A tryptophan on a loop sits at the heart of this site on hydroxymethylglutaryl-CoA reductase from Candidatus Bathyarchaeota archaeon. The binder is a 122-residue nanobody. All structures and binding outcomes here are computational estimates, and none has been measured.

Target sequence: MASYYLPYVKGSMENVDLDEDGVKETLVLKFQNRVGSGTASVDLKVFVDGVDYTEKSSIKIADGEPKPLKPNMYVTSYYGDEIAILINHGGEVKPGKHKVTLKISVNWETYETTIEDEVK

Starting nanobody: EVQLVESGGGLVQPGGSLRLSCAASGFTDIITIVGWFRQAPGQEREFVALIILPGGITDYEDSAKGRFTISRDNAKNTVYLQMNSLKPEDTGVYFCAAKVPEDDTDEVEDYWGQGTQVTVSS

Predicted structure:
């Protein structure tokens, strides 16, 4: 079993209007760090209903600034931090049930998870 | 700039042992993680083992657990992979890799060695 368990916060999947243009263009998912405190090299790929949104996605650790996903990110997180994935889909992801797949590498160790939830 | 040179590969019978070395040079004080990977012909490069240099924490892919040990010289310029109970499926080119945080960014750069051949055959 992977040593990097990142439980999804059930019900956290929602569309938000981050650029305040009247369109809820960004899908947010939230997770909690239940592994421990530390710094790691992270690669993250993001798929919504099988469509690759990695290049339109950002990661936000606790109260930090969202950072666009890119290969080999150096990330610091403490036990209990909320981790948010922000997916700028531009309105393509409508409210309703969706599947989000994350392909995660932490210090070269890989893991994949699929989350199904109701987007609000 | 960090440079990595692997050595210690060779031909060995099943059940045998080899010790691979990864010698690092350049600005080695900033290396944070060292790993070993292997690549069989026609396959993608596969993770084998890593060591996190601060603290000495190690991890292994499943088939290496109990057979392989990654370790570090006290001089901190060389990382080893002790491979015991070798199997034909361990055959491949073994690469050493290092993760180096970049100044002024949230990024880490990977440096790779050129590889050393390991062949396990009867």

Numbering runs sequentially along each chain, without an antibody scheme. The tryptophan is target W108, and the starting nanobody is the first lead.

## Round 1: G35→R and D59→E

Binder G35, in CDR1, grazes target W108, while D59, in CDR2, lies against the like-charged target E109. True or false: G35→R with D59→E alters binding very little?

Prediction: False; binding deteriorates sharply, and the start remains the lead.

No reliable bound structure emerges. Arginine may crowd the tryptophan, and glutamate retains the charge conflict, but their effects cannot be separated.

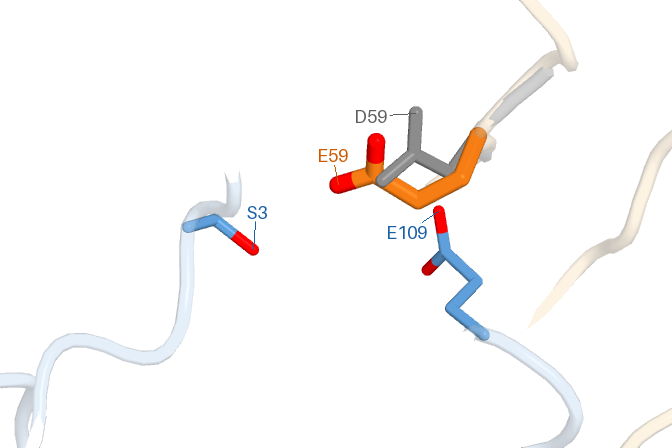
D59→E, laid onto the earlier design's pose, with the old side chain gray, the new one orange, and target S3 and E109 blue. Each close-up shows one of several predicted models, with close polar atoms joined by dashes; the text counts only contacts that most of the models share.

## Round 2: E107→Y

Binder E107, in CDR3, forms a salt bridge with target K70. Does E107→Y give better affinity?

Prediction: Yes, better affinity. This becomes the current lead.

Tyrosine rests against target K70 and M73. Its broader contact seems to outweigh losing both the salt bridge and a backbone hydrogen bond from binder V108 to target N72.

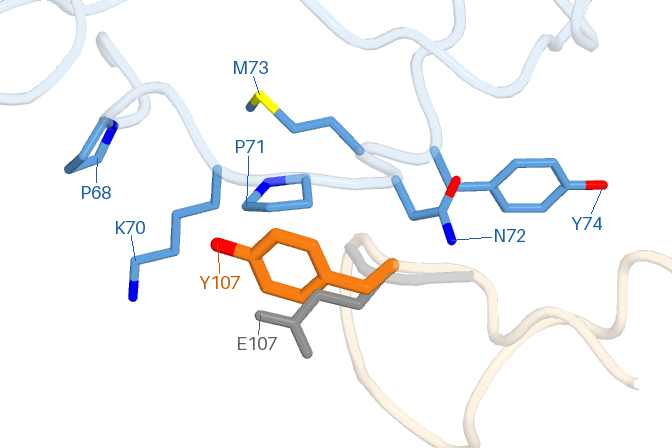
E107→Y beside target K70, N72 and M73.

## Round 3: Y107→Q

Binder Y107 now meets target K70 and M73. Does Y107→Q improve or worsen binding?

Prediction: Neither; it looks neutral. Tyrosine stays.

Glutamine contacts target K70 and N72 and hydrogen-bonds to the backbone of P71, plausibly making up for the lost methionine contact.

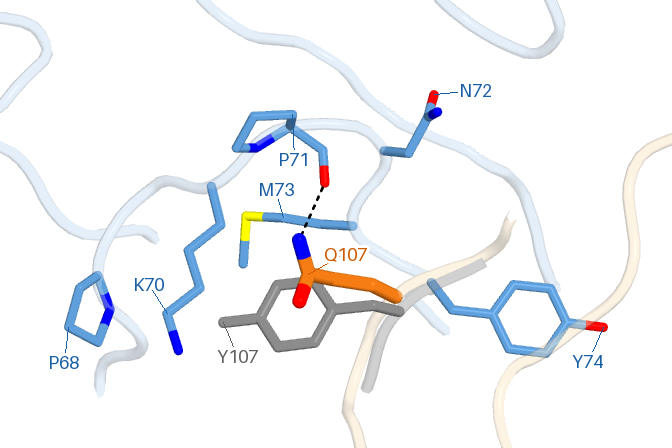
Y107→Q beside target K70, P71, N72 and M73.

## Round 4: T32→V and P101→L

Binder T32, in CDR1, only brushes target Y74, while P101, in CDR3, sits against it. Verdict on T32→V with P101→L?

Prediction: Beneficial. Both changes enter the current lead.

Both new side chains contact target Y74, whose ring probably suits nonpolar neighbors, though neither change can be credited alone. Elsewhere, binder I33 shifts from target N107 to A40, binder L50 shifts from target E109 to W108, and binder F47 leaves E109. Binder K99 gains a hydrogen bond to the target N107 backbone.

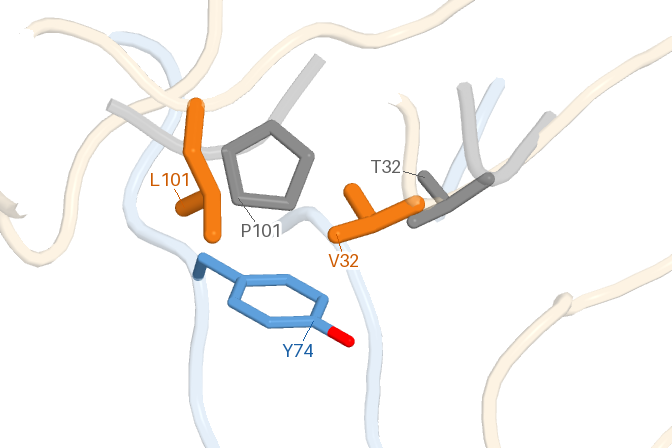
T32→V and P101→L around target Y74.

## Round 5: G35→L and I57→N

Binder G35 skims target W108, and I57, in CDR2, skims target S37. Is G35→L with I57→N an upgrade for binding?

Prediction: No, it's a large downgrade. Neither is kept.

The nanobody cannot be placed with confidence. Both variants that enlarge position 35 behave this way, suggesting little room beside the tryptophan, although each carries a second change.

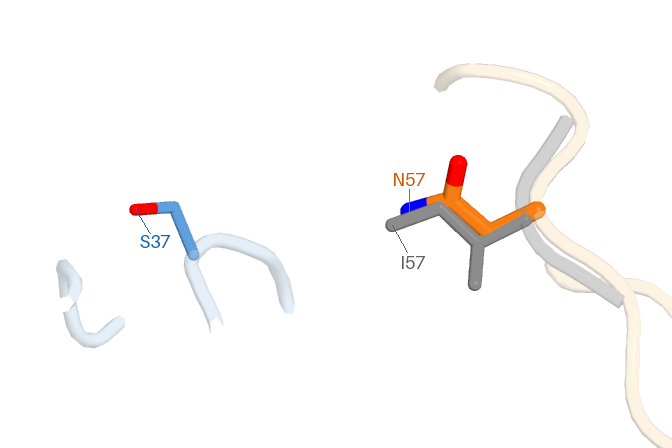
I57→N near target S37, laid onto the earlier design's pose.

## Round 6: I52→F

Binder I52, in CDR2, lightly touches target T39 and N107. Could you say whether I52→F tends to improve or spoil binding?

Prediction: It tends to spoil it. Isoleucine stays.

Phenylalanine presses on target T39, but binder I33 loses target A40, binder L50 loses target W108, and binder K99 trades its bond to target N107 for one to N72. Despite gains elsewhere, the larger ring may nudge the interface into a poorer fit.

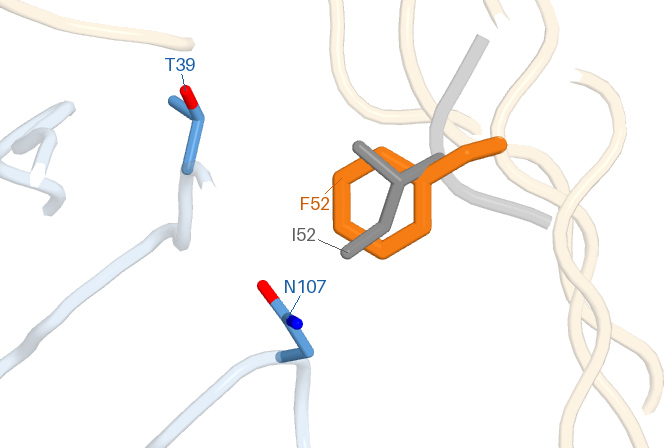
I52→F beside target T39 and N107.

## Round 7: L50→F and Y107→W

Binder L50, in CDR2, contacts target N107 and W108; binder Y107 contacts target K70 and M73. True or false: L50→F with Y107→W makes little difference to binding?

Prediction: False; binding deteriorates. The current lead stands.

Phenylalanine adds contact with target E109, while tryptophan keeps target K70 but loses M73. Binder K99 again switches its bond from target N107 to N72. Extra bulk at either position could be responsible.

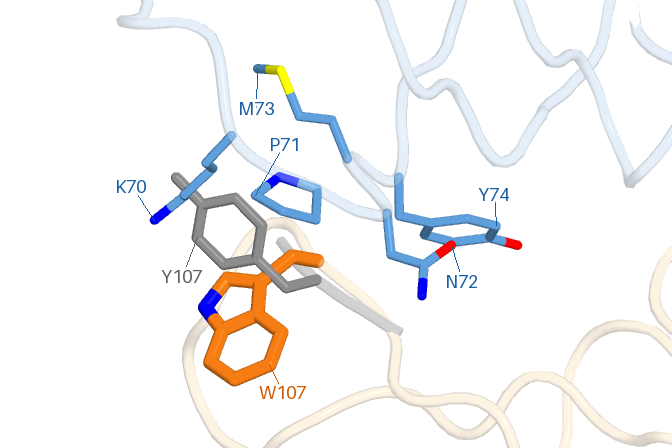
Y107→W beside target K70 and M73.

## Round 8: L101→A and Y107→I

Binder L101 leans on target Y74, and binder Y107 on target K70 and M73. Does L101→A with Y107→I give better affinity?

Prediction: No, far poorer affinity. Both are dropped.

Alanine still reaches target Y74, but isoleucine only grazes target K70, P71, N72 and Y74, and binder I33 loses target A40. Thinner contact along CDR3 is a likely cause, with each change's share unknown.

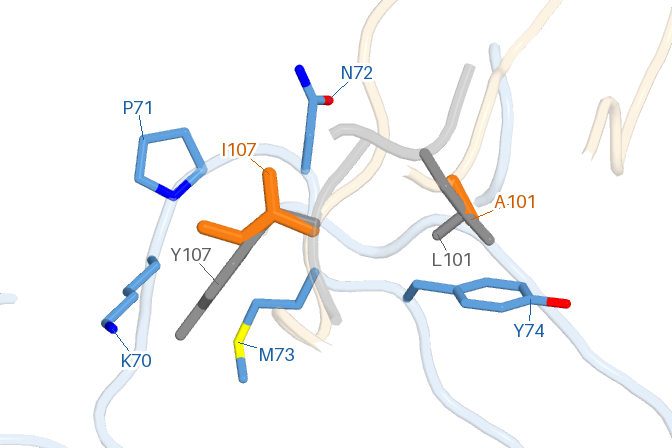
L101→A and Y107→I along target K70 through Y74.

## Round 9: Y107→F

Binder Y107 lies against target K70 and M73. Does removing its hydroxyl with Y107→F improve or worsen binding?

Prediction: Neither; it looks neutral. The current lead keeps tyrosine.

Phenylalanine holds the same contacts, so the hydroxyl appears to contribute little.

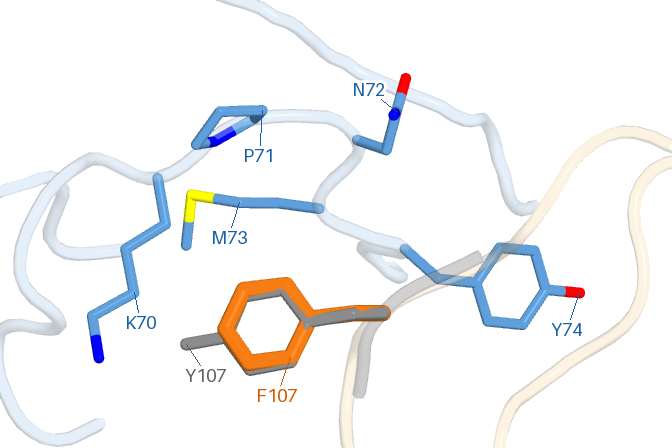
Y107→F beside target K70 and M73.

## Round 10: Y107→Q

Binder Y107 still touches target K70 and M73, but unlike in round 3, the lead carries V32 and L101. Verdict on Y107→Q here?

Prediction: Beneficial. Q107 joins the current lead.

Glutamine again meets target K70 and N72 and bonds to the P71 backbone, which suits an amide donor. Binder K99 loses its hydrogen bond to target S41. The differing outcome suggests that context matters, though the contacts do not explain how.

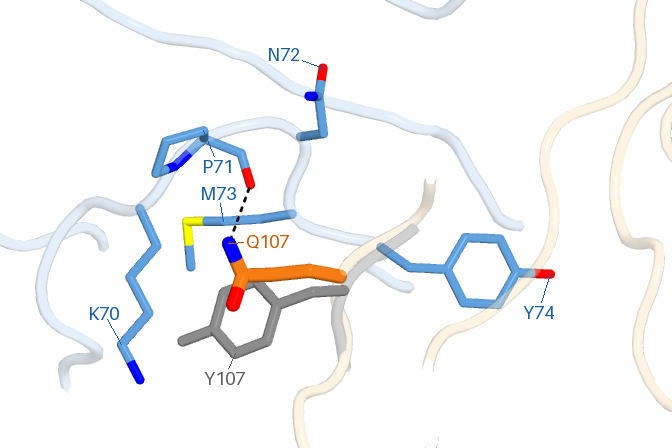
Y107→Q beside target K70, P71 and N72.

## Round 11: I30→S

Binder I30, in CDR1, has no lasting contact with the target. Is I30→S an upgrade for binding?

Prediction: No, it's a sideways move. I30 stays.

Serine makes no consistent contact either, probably explaining why the swap matters so little.

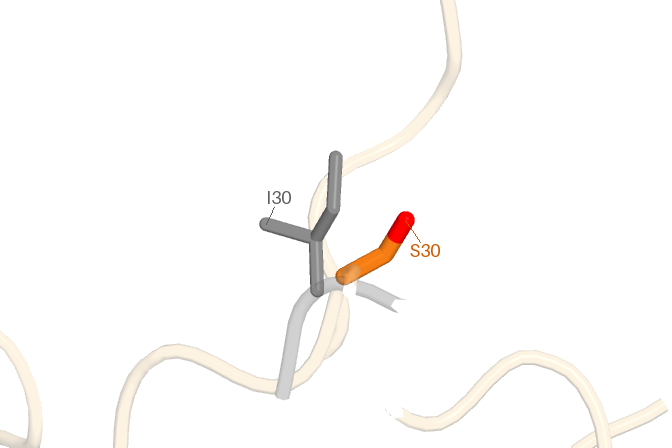
I30→S, with no target residue near enough to draw.

## Round 12: K99→I

Binder K99, in CDR3, lies against target S41, N107 and W108 and hydrogen-bonds to the N107 backbone. Would you expect K99→I to improve or spoil binding?

Prediction: It spoils it badly. Lysine stays.

No dependable complex is modelled. Short, branched isoleucine cannot supply that side-chain bond and may fit poorly where the flexible lysine lies.

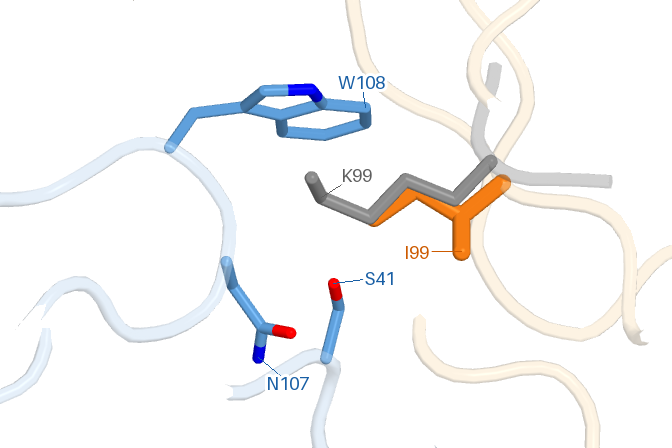
K99→I among target S41, N107 and W108.

## Round 13: K99→N

Binder K99 retains those contacts with target S41, N107 and W108. True or false: the polar replacement K99→N alters binding very little?

Prediction: False; binding deteriorates greatly. The current lead stands.

Again there is no trustworthy placement. Polarity alone seems insufficient, pointing to lysine's reach, its charge or both.

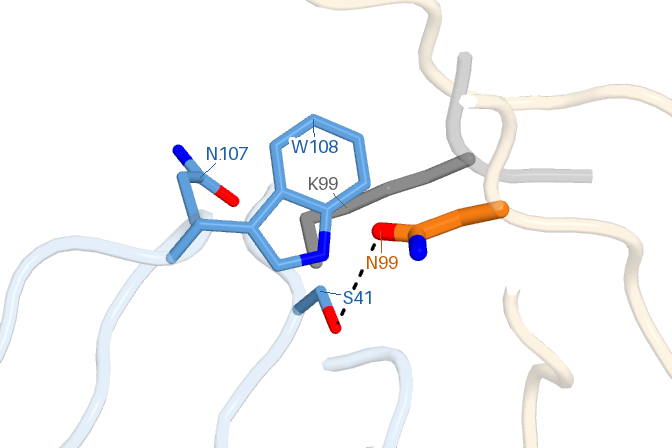
K99→N among target S41, N107 and W108.

## Round 14: V34→N

Binder V34, in CDR1, makes only glancing contact with target W108. Does V34→N give better affinity?

Prediction: No, poorer affinity. Valine stays.

Asparagine touches the tryptophan just as lightly. Binder K99 regains its bond to target S41, but binder I33 loses target A40. The effect may be indirect, with a polar side chain unsettling CDR1.

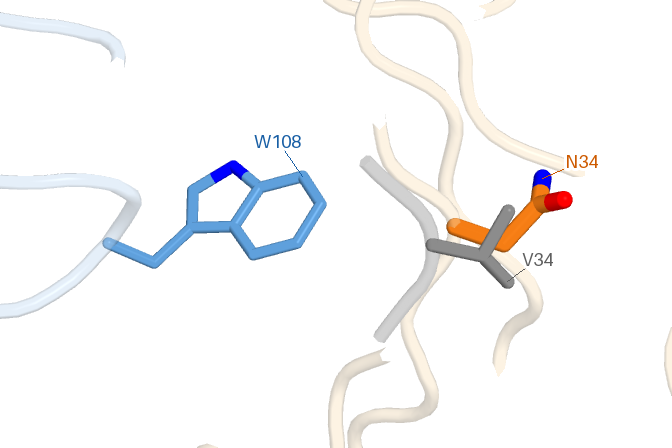
V34→N near target W108.

## Round 15: P54→K and D110→N

Binder P54, in CDR2, brushes target Y74, while D110, in CDR3, hydrogen-bonds to target W108. Does P54→K with D110→N improve or worsen binding?

Prediction: It worsens it. Neither is kept.

Lysine finds no stable partner, and asparagine preserves the hydrogen bond, so the contacts explain little. Losing proline's rigidity or aspartate's charge might matter.

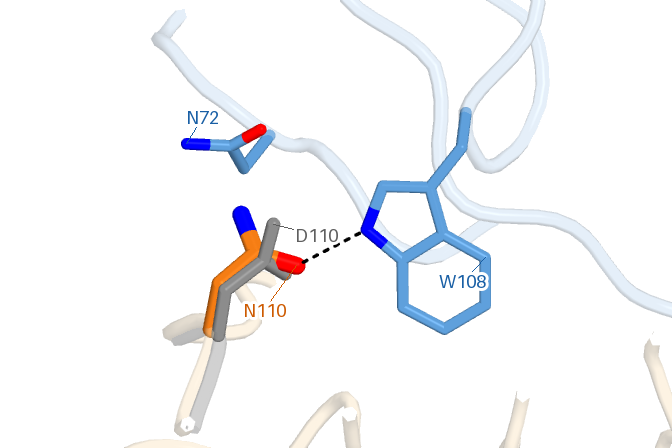
D110→N beside target N72 and W108.

## What this target wants

The best design is the round 10 lead, carrying T32→V, P101→L and E107→Q. It is predicted to bind far better than the start, with moderate confidence in its interface.

Final nanobody: EVQLVESGGGLVQPGGSLRLSCAASGFTDIIVIVGWFRQAPGQEREFVALIILPGGITDYEDSAKGRFTISRDNAKNTVYLQMNSLKPEDTGVYFCAAKVLEDDTDQVEDYWGQGTQVTVSS

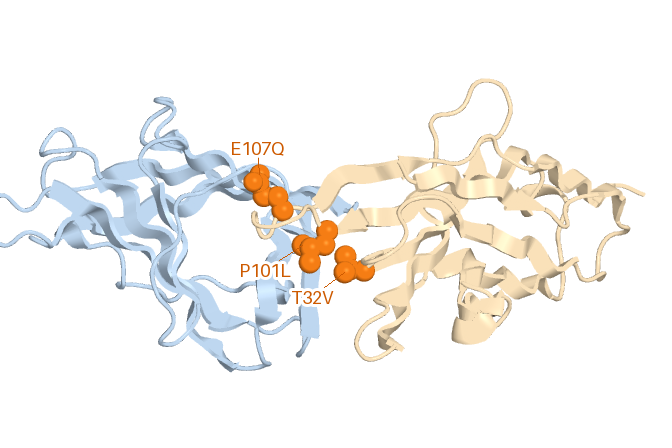
The final complex, with the target pale blue, the binder pale orange, and side chains that differ from the start as orange spheres.

The predictions favor surrounding target W108 with nonpolar binder residues I33, F37, L50 and A97, while binder D110 accepts its hydrogen bond. Alongside, they favor the long, charged binder K99, which reaches the target N107 backbone.

At target Y74, they favor the nonpolar binder pair V32 and L101. Binder D106 and V108 pair backbone to backbone with target Y74 and N72, and D106 forms a salt bridge with target K67. At binder position 107, glutamine does best in the final setting, with tyrosine and phenylalanine next.

The predictions argue against shortening binder K99 to isoleucine or asparagine, enlarging I52 to phenylalanine, or replacing V34 with asparagine. On the weaker evidence of paired changes, they also favor keeping the tiny G35, retaining P54 and D110, and avoiding phenylalanine at 50, alanine at 101, and tryptophan or isoleucine at 107.